Biochemist: The target is mitogen-activated protein kinase kinase kinase 7-like isoform X3, from the nasuta subgroup: MLFEFADCGSLYSFLHESNIKITLDGKLNWMSQIAKGMEYLHDQKKVHRDLKSKNLLLCNNYRTVKICDFGTIKELTTVNTEEIGTYIYMAPEICNEGGRYTERCDVFSFGIVFWEVMSGKKPFYDSQPMAPIALQKKISDEGKRPNIDDIDKLKKFEYLYYTKLLIQKCWDNEPLNRPTMKILATILGIHDINFINYPNLLFEIDRLRNICKEDFKFPN

The starting binder is a nanobody: EVQLVESGGGVVQPGGSLRLSCAASGSMSSFIALYWYRQAAGIERELIATIILDEWTLYVDSVKGRFTISRDNSENTMYLQMNSLRAEDTGLYYCAAHERRNSNLPSYWGQGTLVTVSS

A model of the two together, with the target as the first chain:
């Protein structure tokens, strides 16, 4: 499948290389779109195998997220420190001898992306530099995960209150304990997808940076 | 129009068990998510248990391992089995439901049933 043209850059670049701010509603809307796209893929009995923020592209003045690059898992013959981020999205069971890539491995990667979007931080940003294999072993053998407390508190009376618990379930060490993408799309689809209020901030910052097409006004 | 009615509340000793029921006046099979909330005196209502698409359950830490949510579509009833009850479980218990995906708040709410855990 060929990639669609992206006119607003990657989710990775937005989160980690820009000053653009997004509301909580916008973050959850992005995750809803990703979950729906992954649900569709899994319904077709396919797996992505490389879900990460760099393979998620923003379009339509940041309102649309598109899943790109249905690549295969790369063999790990040589890995340097600059590529440590490639392993941070991988489910622990993939590295086991005889391990099989399943839809639940994509759910693990989704959980890491979900944390990344909600926190606005790079996964394991607070870890000391180490070889990619060493970080991978901490993830697989010691249960190392991104710090859930980097995500701002949510109000208890909203159904979003359990979002941190949902993220933690996505990256459960046991694949069968992880929710399916159908469950994730259902939960996130309940949320009000009202991204319109965010574009005022995006419009101002985007205008200053000249990142996208000049006409950022939304139709009435 | 669907109405939700809770029952099964009452007074129970610490360590005891109670089973709450939430009966729907119409078909429960159309609900994508069902919830239990609780509200202690002077505290905001909090979500404690969720069941999604009759498949997947989520519990907050304070009730995990002690409470079990379930549903029976043939009886149009949702249940909350509460075991090992504690004084801090005292409060009004509400069931709630989502019928469609594009809402931040449940579509329907029950009136609440009181659970009191005391000696």
């Amino acid at each position: 499948m060929l990639f669609e043209f992206a006119d607003c850059g990657s989710l990775y670049s937005f989160l980690h290389e820009s000053n653009i701010k997004i509301t909580l509603d916008g973050k959850l809307n992005w995750m809803s779109q990703i979950a729906k796209g992954m649900e569709y893929l899994h319904d077709q009995k396919k797996v992505h195998r490389d879900l990460k923020s760099k393979n998620l592209l923003l379009c339509n003045n940041y309102r649309t997220v598109k899943i790109c690059d249905f690549g295969t898992i790369k063999e790990l013959t040589t890995v340097n420190t600059e590529e440590i981020g490639t392993y941070i999205y991988m489910a622990p069971e993939i590295c086991n001898e005889g391990g099989r890539y399943t839809e639940r491995c994509d759910v693990f990667s989704f959980g890491i992306v979900f944390w990344e979007v909600m926190s606005g931080k790079k996964p394991f940003y607070d870890s000391q530099p180490m070889a990619p294999i060493a970080l991978q072993k901490k993830i697989s053998d010691e249960g190392k995960r991104p710090n859930i407390d980097d995500i701002d508190k949510l109000k208890k009376f909203e159904y979003l209150y359990y979002t941190k618990l949902l993220i933690q379930k996505c990256w459960d060490n046991e694949p069968l304990n992880r929710p399916t993408m159908k469950i994730l799309a259902t939960i996130l689809g309940i949320h009000d997808i009202n991204f319109i209020n965010y574009p005022n901030l995006l419009f101002e910052i985007d205008r200053l940076r000249n990142i996208c097409k000049e006409d950022f006004k939304f139709p009435n | 129009e669907v109405q939700l009615v809770e029952s099964g509340g009452g007074v129970v000793q610490p360590g005891g068990s109670l089973r709450l029921s939430c009966a729907a006046s119409g078909s429960m099979s159309s609900f994508i998510a069902l919830y239990w909330y609780r509200q202690a005196a002077g505290i905001e209502r909090e979500l404690i248990a969720t069941i999604i698409l009759d498949e997947w359950t989520l519990y907050v830490d304070s009730v995990k391992g002690r409470f079990t949510i379930s549903r029976d579509n043939s009886e149009n009833t949702m249940y909350l089995q509460m075991n090992s009850l504690r004084a801090e479980d005292t409060g009004l218990y509400y069931c709630a439901a989502h019928e469609r995906r594009n809402s931040n708040l449940p579509s329907y709410w029950g009136q609440g049933t009181l659970v009191t855990v005391s000696s």

Where do they meet?

Structural biologist: All structures and binding effects here are computed, not measured. Numbering runs sequentially along each chain, without an antibody scheme. The site is mostly helical and largely hydrophobic. The binder's CDR2 lays I52, L53, W56 and L58 across a surface including target Y162, L165, L166, I183, T186 and I187. Binder I32 in CDR1 and H98 in CDR3 meet target I190.

Biochemist: Binder L105, in CDR3, has no stable contact. Is the L105I mutant a weaker or stronger partner?

Structural biologist: Apparently neither, by prediction. Isoleucine finds no lasting contact either, which may be why. The starting sequence remains the working design.

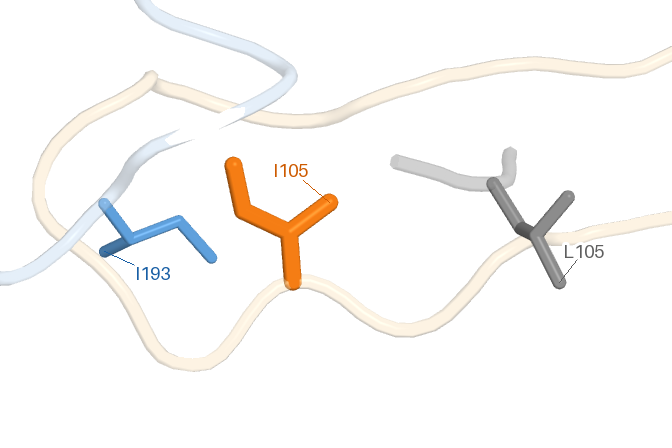
L105I near target I193, with the old side chain gray, the new one orange and the target blue. Here and below, any dashes link polar atoms that lie close in one sampled model; only those that persist from model to model count as bonds in the text.

Biochemist: Binder H98 rests against target I190. I need something at least as good as the working design. Does H98Y clear that bar?

Structural biologist: No, it is predicted to fall short. The mutant has no reliable placement on the target. Perhaps the larger ring fits poorly in these surroundings.

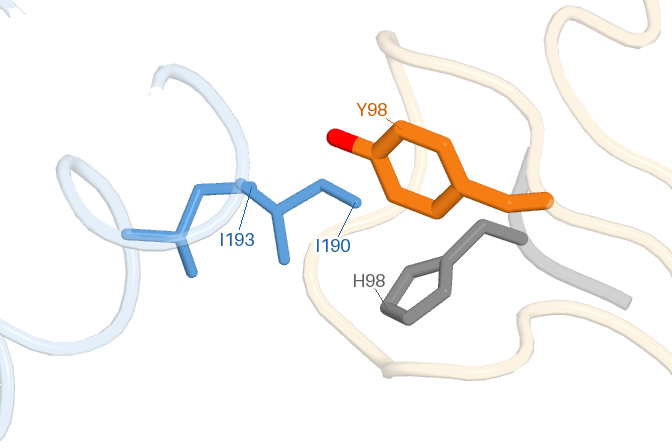
H98Y beside target I190 and I193.

Biochemist: Binder I52 lies against target I183, T186 and I187, while binder N102 grazes target G189 and I190. After I52T+N102L, does the binder attach better?

Structural biologist: No, it is expected to attach less well, and its position is uncertain. A hydroxyl may be unwelcome between the target's isoleucines, though either change could be responsible.

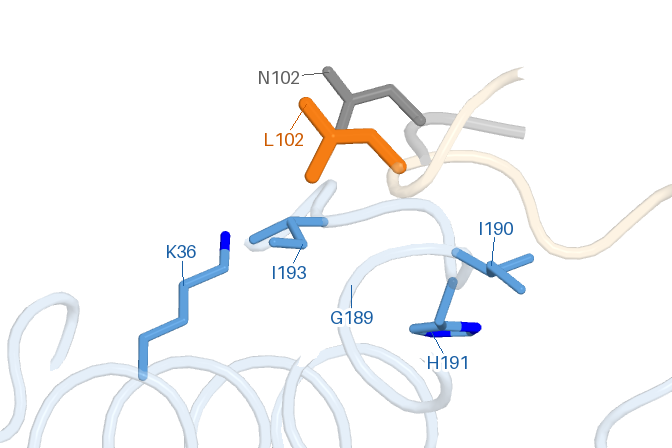
N102L with target G189, I190 and H191.

Biochemist: Binder T50, in CDR2, makes no consistent contact. Would T50S make the binder better?

Structural biologist: Probably not; predicted binding looks unchanged. Serine also stays unengaged, although binder L105 now meets target Y159. The lost methyl seems to matter little here, and the working design keeps T50.

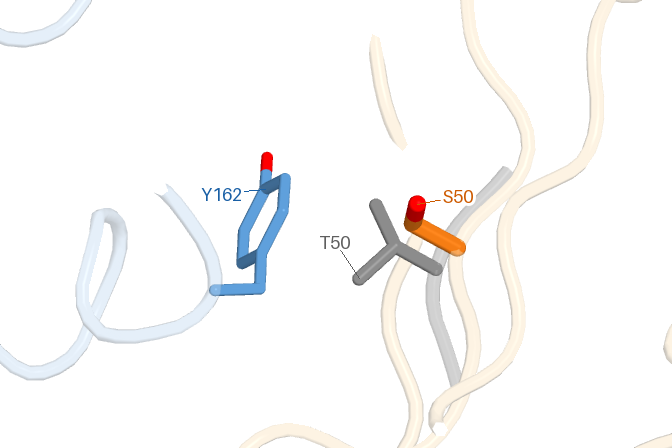
T50S near target Y162.

Biochemist: Binder R101 leans on target A185, and its neighbour N102 skims the site. Is R101Y+N102F a weaker or stronger partner?

Structural biologist: Much weaker, the prediction suggests. No dependable arrangement emerges to explain it. Two adjacent rings might crowd this edge, or the flexible, charged arginine might be missed.

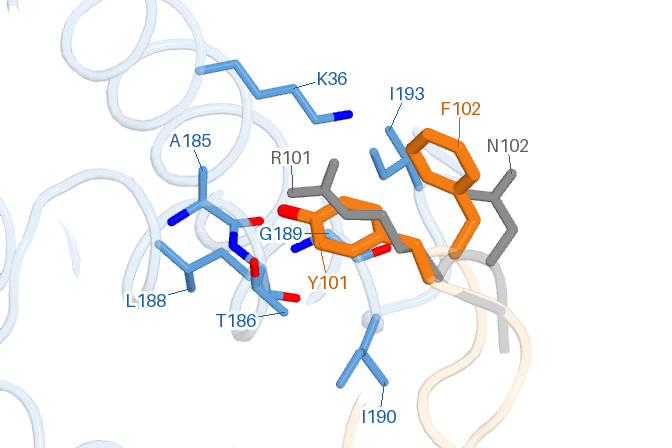
R101Y+N102F with target A185, T186, G189 and I190.

Biochemist: Binder L53 covers target K182, I183 and T186; binder S103 just brushes target I190 and H191. Does L53Y+S103M at least match the working design?

Structural biologist: No, its predicted binding falls short, and how it docks is unclear. Tyrosine may suit that helix face less well than leucine, but its effect cannot be separated from the methionine's.

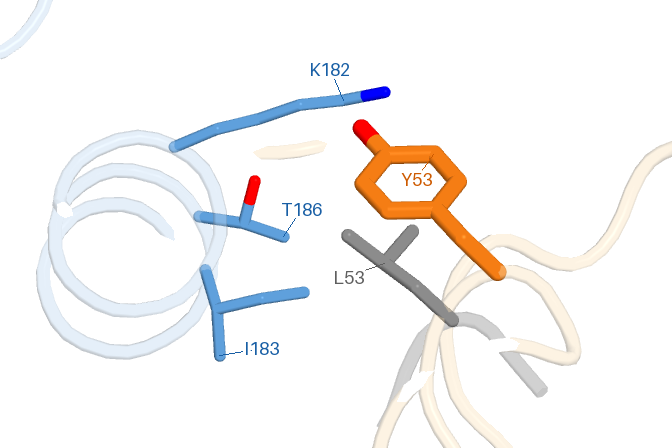
L53Y beside target K182, I183 and T186.

Biochemist: Binder S103 and N104 both lightly touch target I190 and H191, with N104 also reaching target D192. Does S103I+N104F attach better?

Structural biologist: No, less well in the prediction, with no trustworthy view of its contacts. Replacing small polar residues with greasy ones near a hydrophobic patch is apparently not enough.

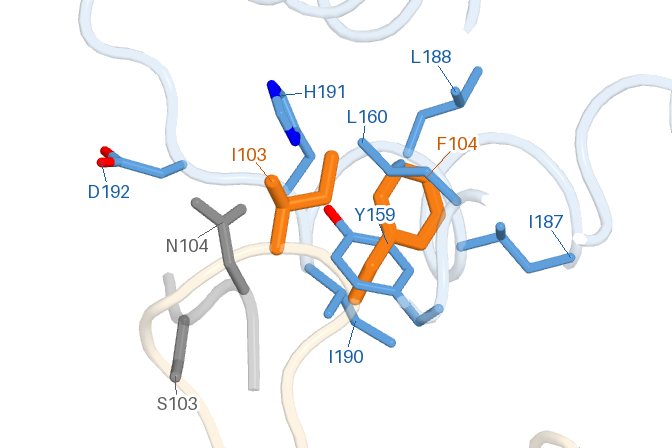
S103I+N104F with target Y159, I190, H191 and D192.

Biochemist: Binder L53 and R101 both contact the target helix spanning K182 to T186. Would L53H+R101L improve the binder?

Structural biologist: Probably not; its computed binding looks far worse, and its placement is unresolved. Histidine brings polarity to a nonpolar contact and leucine removes a charge. Either could hurt.

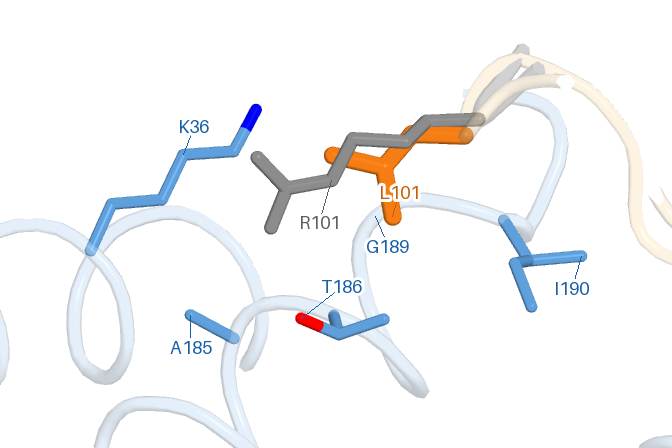
R101L near target A185, T186 and G189.

Biochemist: Binder E55, in CDR2, scarcely reaches target I183. Is E55D a weaker or stronger partner?

Structural biologist: Far weaker, it appears from the prediction, with no convincing bound arrangement. So faint a contact does not explain that. Aspartate keeps the charge but holds it closer to the backbone, which might disturb the loop carrying binder W56.

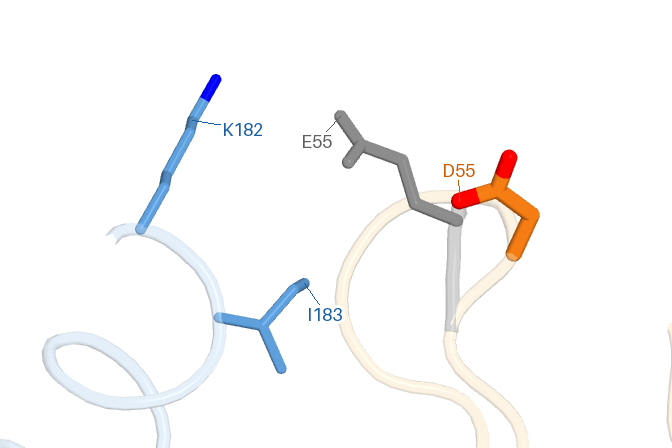
E55D beside target K182 and I183.

Biochemist: Binder I32 sits against target T186 and I190, while binder N104 is only marginally involved. Is I32W+N104W at least as good as the working design?

Structural biologist: No, it is modelled as worse, and its contacts cannot be read reliably. Tryptophan may simply be too bulky at one or both positions.

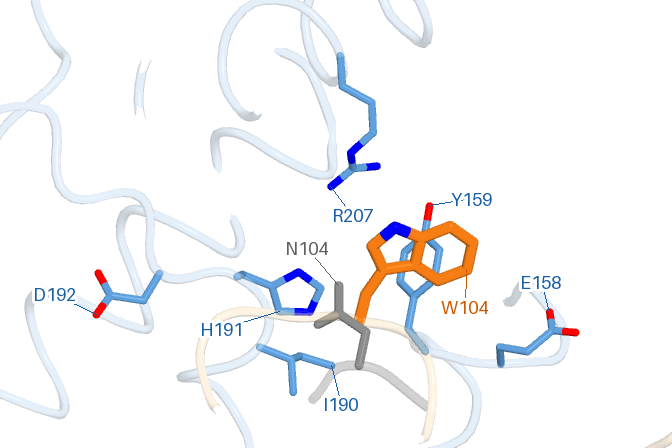
N104W with target E158, Y159, H191 and D192.

Biochemist: Binder L53 meets target K182, I183 and T186, and binder L58 meets target Y162 and L165. Does L53G+L58Y attach better?

Structural biologist: No, it is predicted to attach much less well, without a settled position. Glycine removes a packing side chain and loosens the backbone, while tyrosine adds bulk, so both CDR2 contacts may suffer.

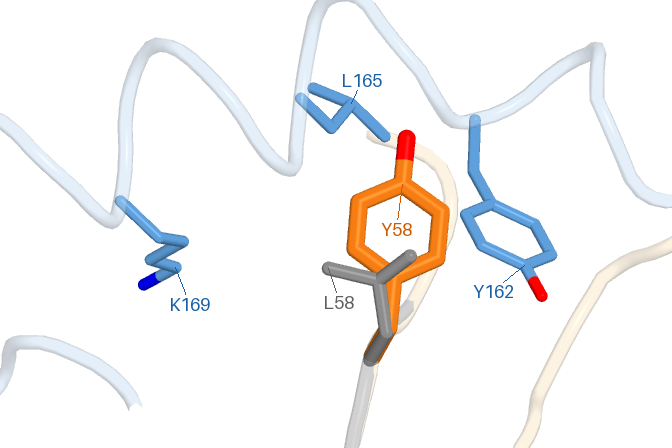
L58Y with target Y162, L165 and K169.

Biochemist: Binder I52 contacts target I183, T186 and I187, and binder N102 skirts target G189 and I190. Would I52V+N102G make the binder better?

Structural biologist: Probably, yes; predicted binding improves, and this becomes the working design. Valine keeps the same partners, while glycine only grazes target I190. Valine resembles the earlier threonine in shape but stays nonpolar, and glycine may let CDR3 bend more easily. Neither change can be credited alone.

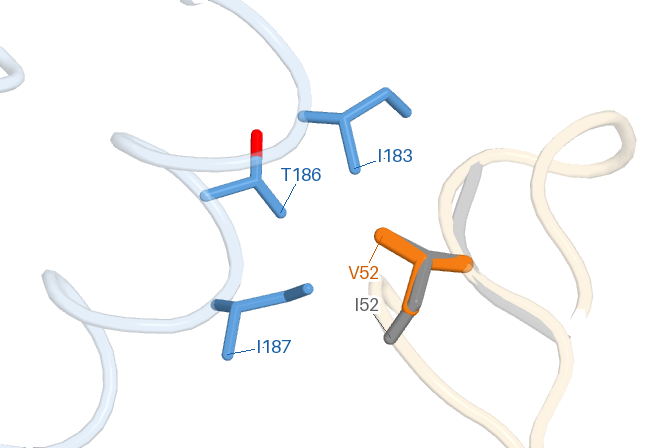
I52V against target I183, T186 and I187.

Biochemist: Binder H98 now touches target Y159 and I190, with binder G102 just reaching the latter. Is H98M+G102Y a weaker or stronger partner?

Structural biologist: Weaker, by prediction, so neither change stays. Methionine keeps target I190 but loses Y159, and the tyrosine finds no steady partner. Losing the ring at 98 or the flexibility at 102 could account for it.

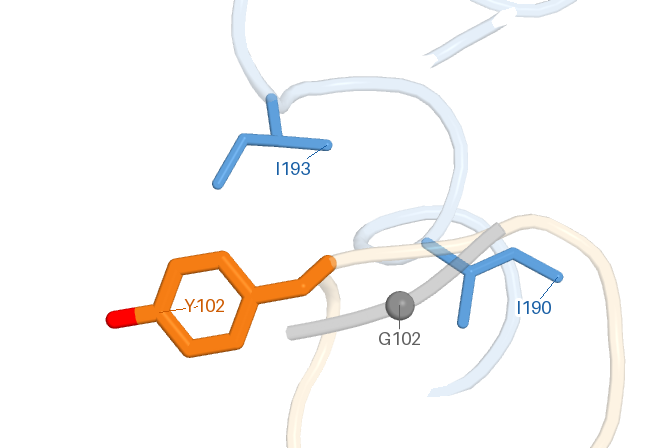
G102Y near target I190 and I193.

Biochemist: Neither L105 nor P106 in the binder's CDR3 holds a lasting contact. Does L105I+P106L at least equal the working design?

Structural biologist: Yes, and it is predicted to surpass it by far, so both changes are carried forward. Binder I105 now nestles against target I190 and I193, and binder V60 gains target L165. L106 itself stays unengaged. Since L105I alone did little in the starting sequence, removing proline may free the loop to present the isoleucine, though the intervening I52V+N102G could also contribute.

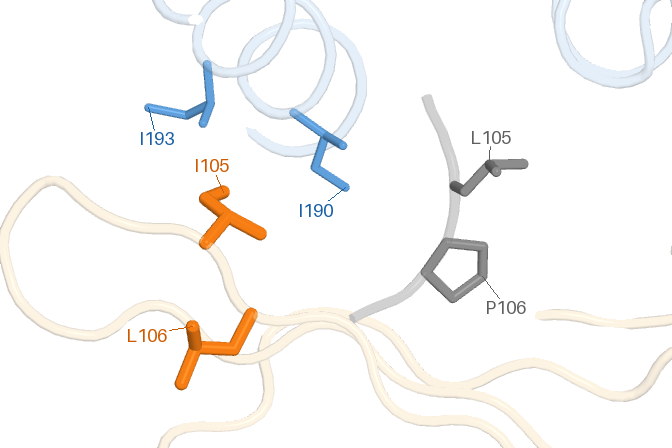
L105I+P106L with target I190 and I193.

Biochemist: In this working design, binder H98 rests on target I190. After H98Y here, does the binder attach better than before?

Structural biologist: Yes, it is expected to attach better, and Y98 joins the working design. It keeps target I190. Binder Y35 now lies against target I190 and H191 and hydrogen bonds to H191, while binder I32 loses I190. The same change hurt the starting sequence, so the changes adopted since may have made room for the larger ring.

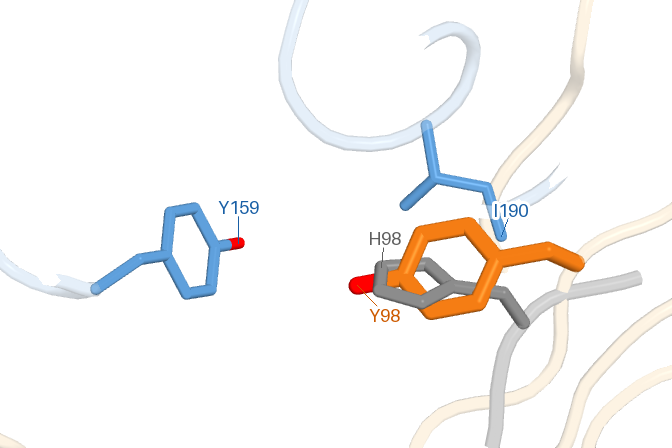
H98Y beside target Y159 and I190.

Biochemist: Binder L58 now spans target Y162, L165, L166 and K169, and binder Y98 covers target I190. Would L58I+Y98G make the binder better?

Structural biologist: Probably not; it looks far worse in the prediction. Isoleucine retains only target Y162 and L165, and glycine hardly reaches I190. The binder shifts, and its L47, E55 and V60 lose target Y159, I183 and L165, respectively. Altered branching at 58, the missing ring at 98, or both may unseat it.

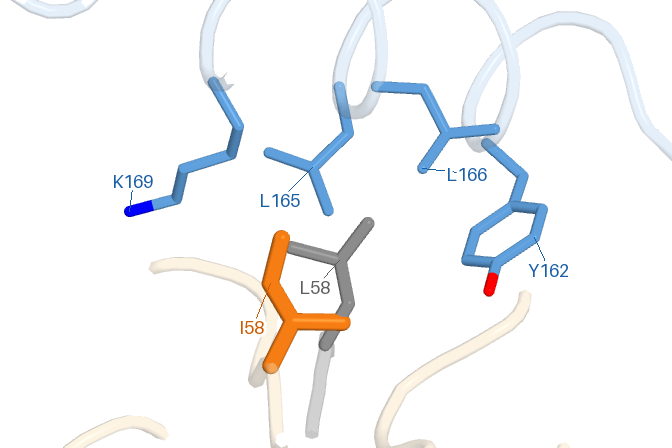
L58I with target Y162, L165, L166 and K169.

Biochemist: Which design comes out best overall?

Structural biologist: The one carrying I52V+H98Y+N102G+L105I+P106L: EVQLVESGGGVVQPGGSLRLSCAASGSMSSFIALYWYRQAAGIERELIATIVLDEWTLYVDSVKGRFTISRDNSENTMYLQMNSLRAEDTGLYYCAAYERRGSNILSYWGQGTLVTVSS

It is predicted to bind far better than the starting nanobody, and its interface is modelled with confidence.

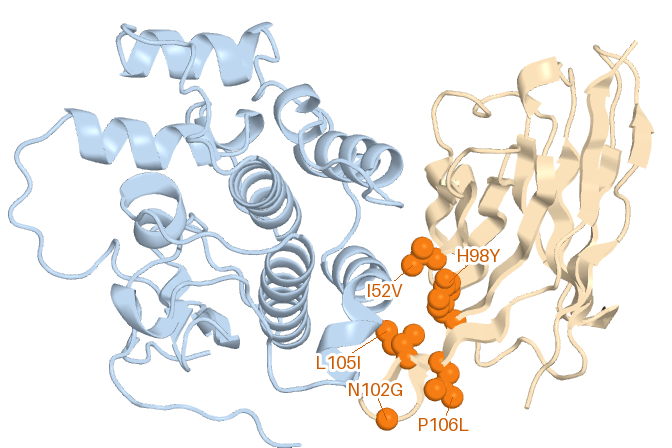
The final complex, with the target pale blue, the binder pale orange and the side chains changed from the start as orange spheres.

Biochemist: What does this target want from a binder?

Structural biologist: The predictions favor closely fitted hydrophobic side chains along its helices. In CDR2, that means aliphatic V52 and L53 around target I183, a broad W56 ring reaching from target L166 to I187, and leucine at 58 across target Y162, L165, L166 and K169. Around target I190, they favor the binder's aromatic Y35 and Y98 with branched I105. Y98 helps in the design that already has V52, G102, I105 and L106, which suggests that loop shape matters even where residues make little contact.

Polar contacts complete the modelled interface. Binder Y35, Y37 and T50 hydrogen bond to target H191, Y159 and Y162, respectively, and binder R45 forms a salt bridge with target E158.

The predictions argue against shortening binder E55 to aspartate. With less certainty, because these changes come in pairs, they also disfavor a polar residue at binder position 52, replacing L53, L58 or R101, removing the ring at 98, and adding bulky hydrophobic side chains at 32 or at 102 through 104.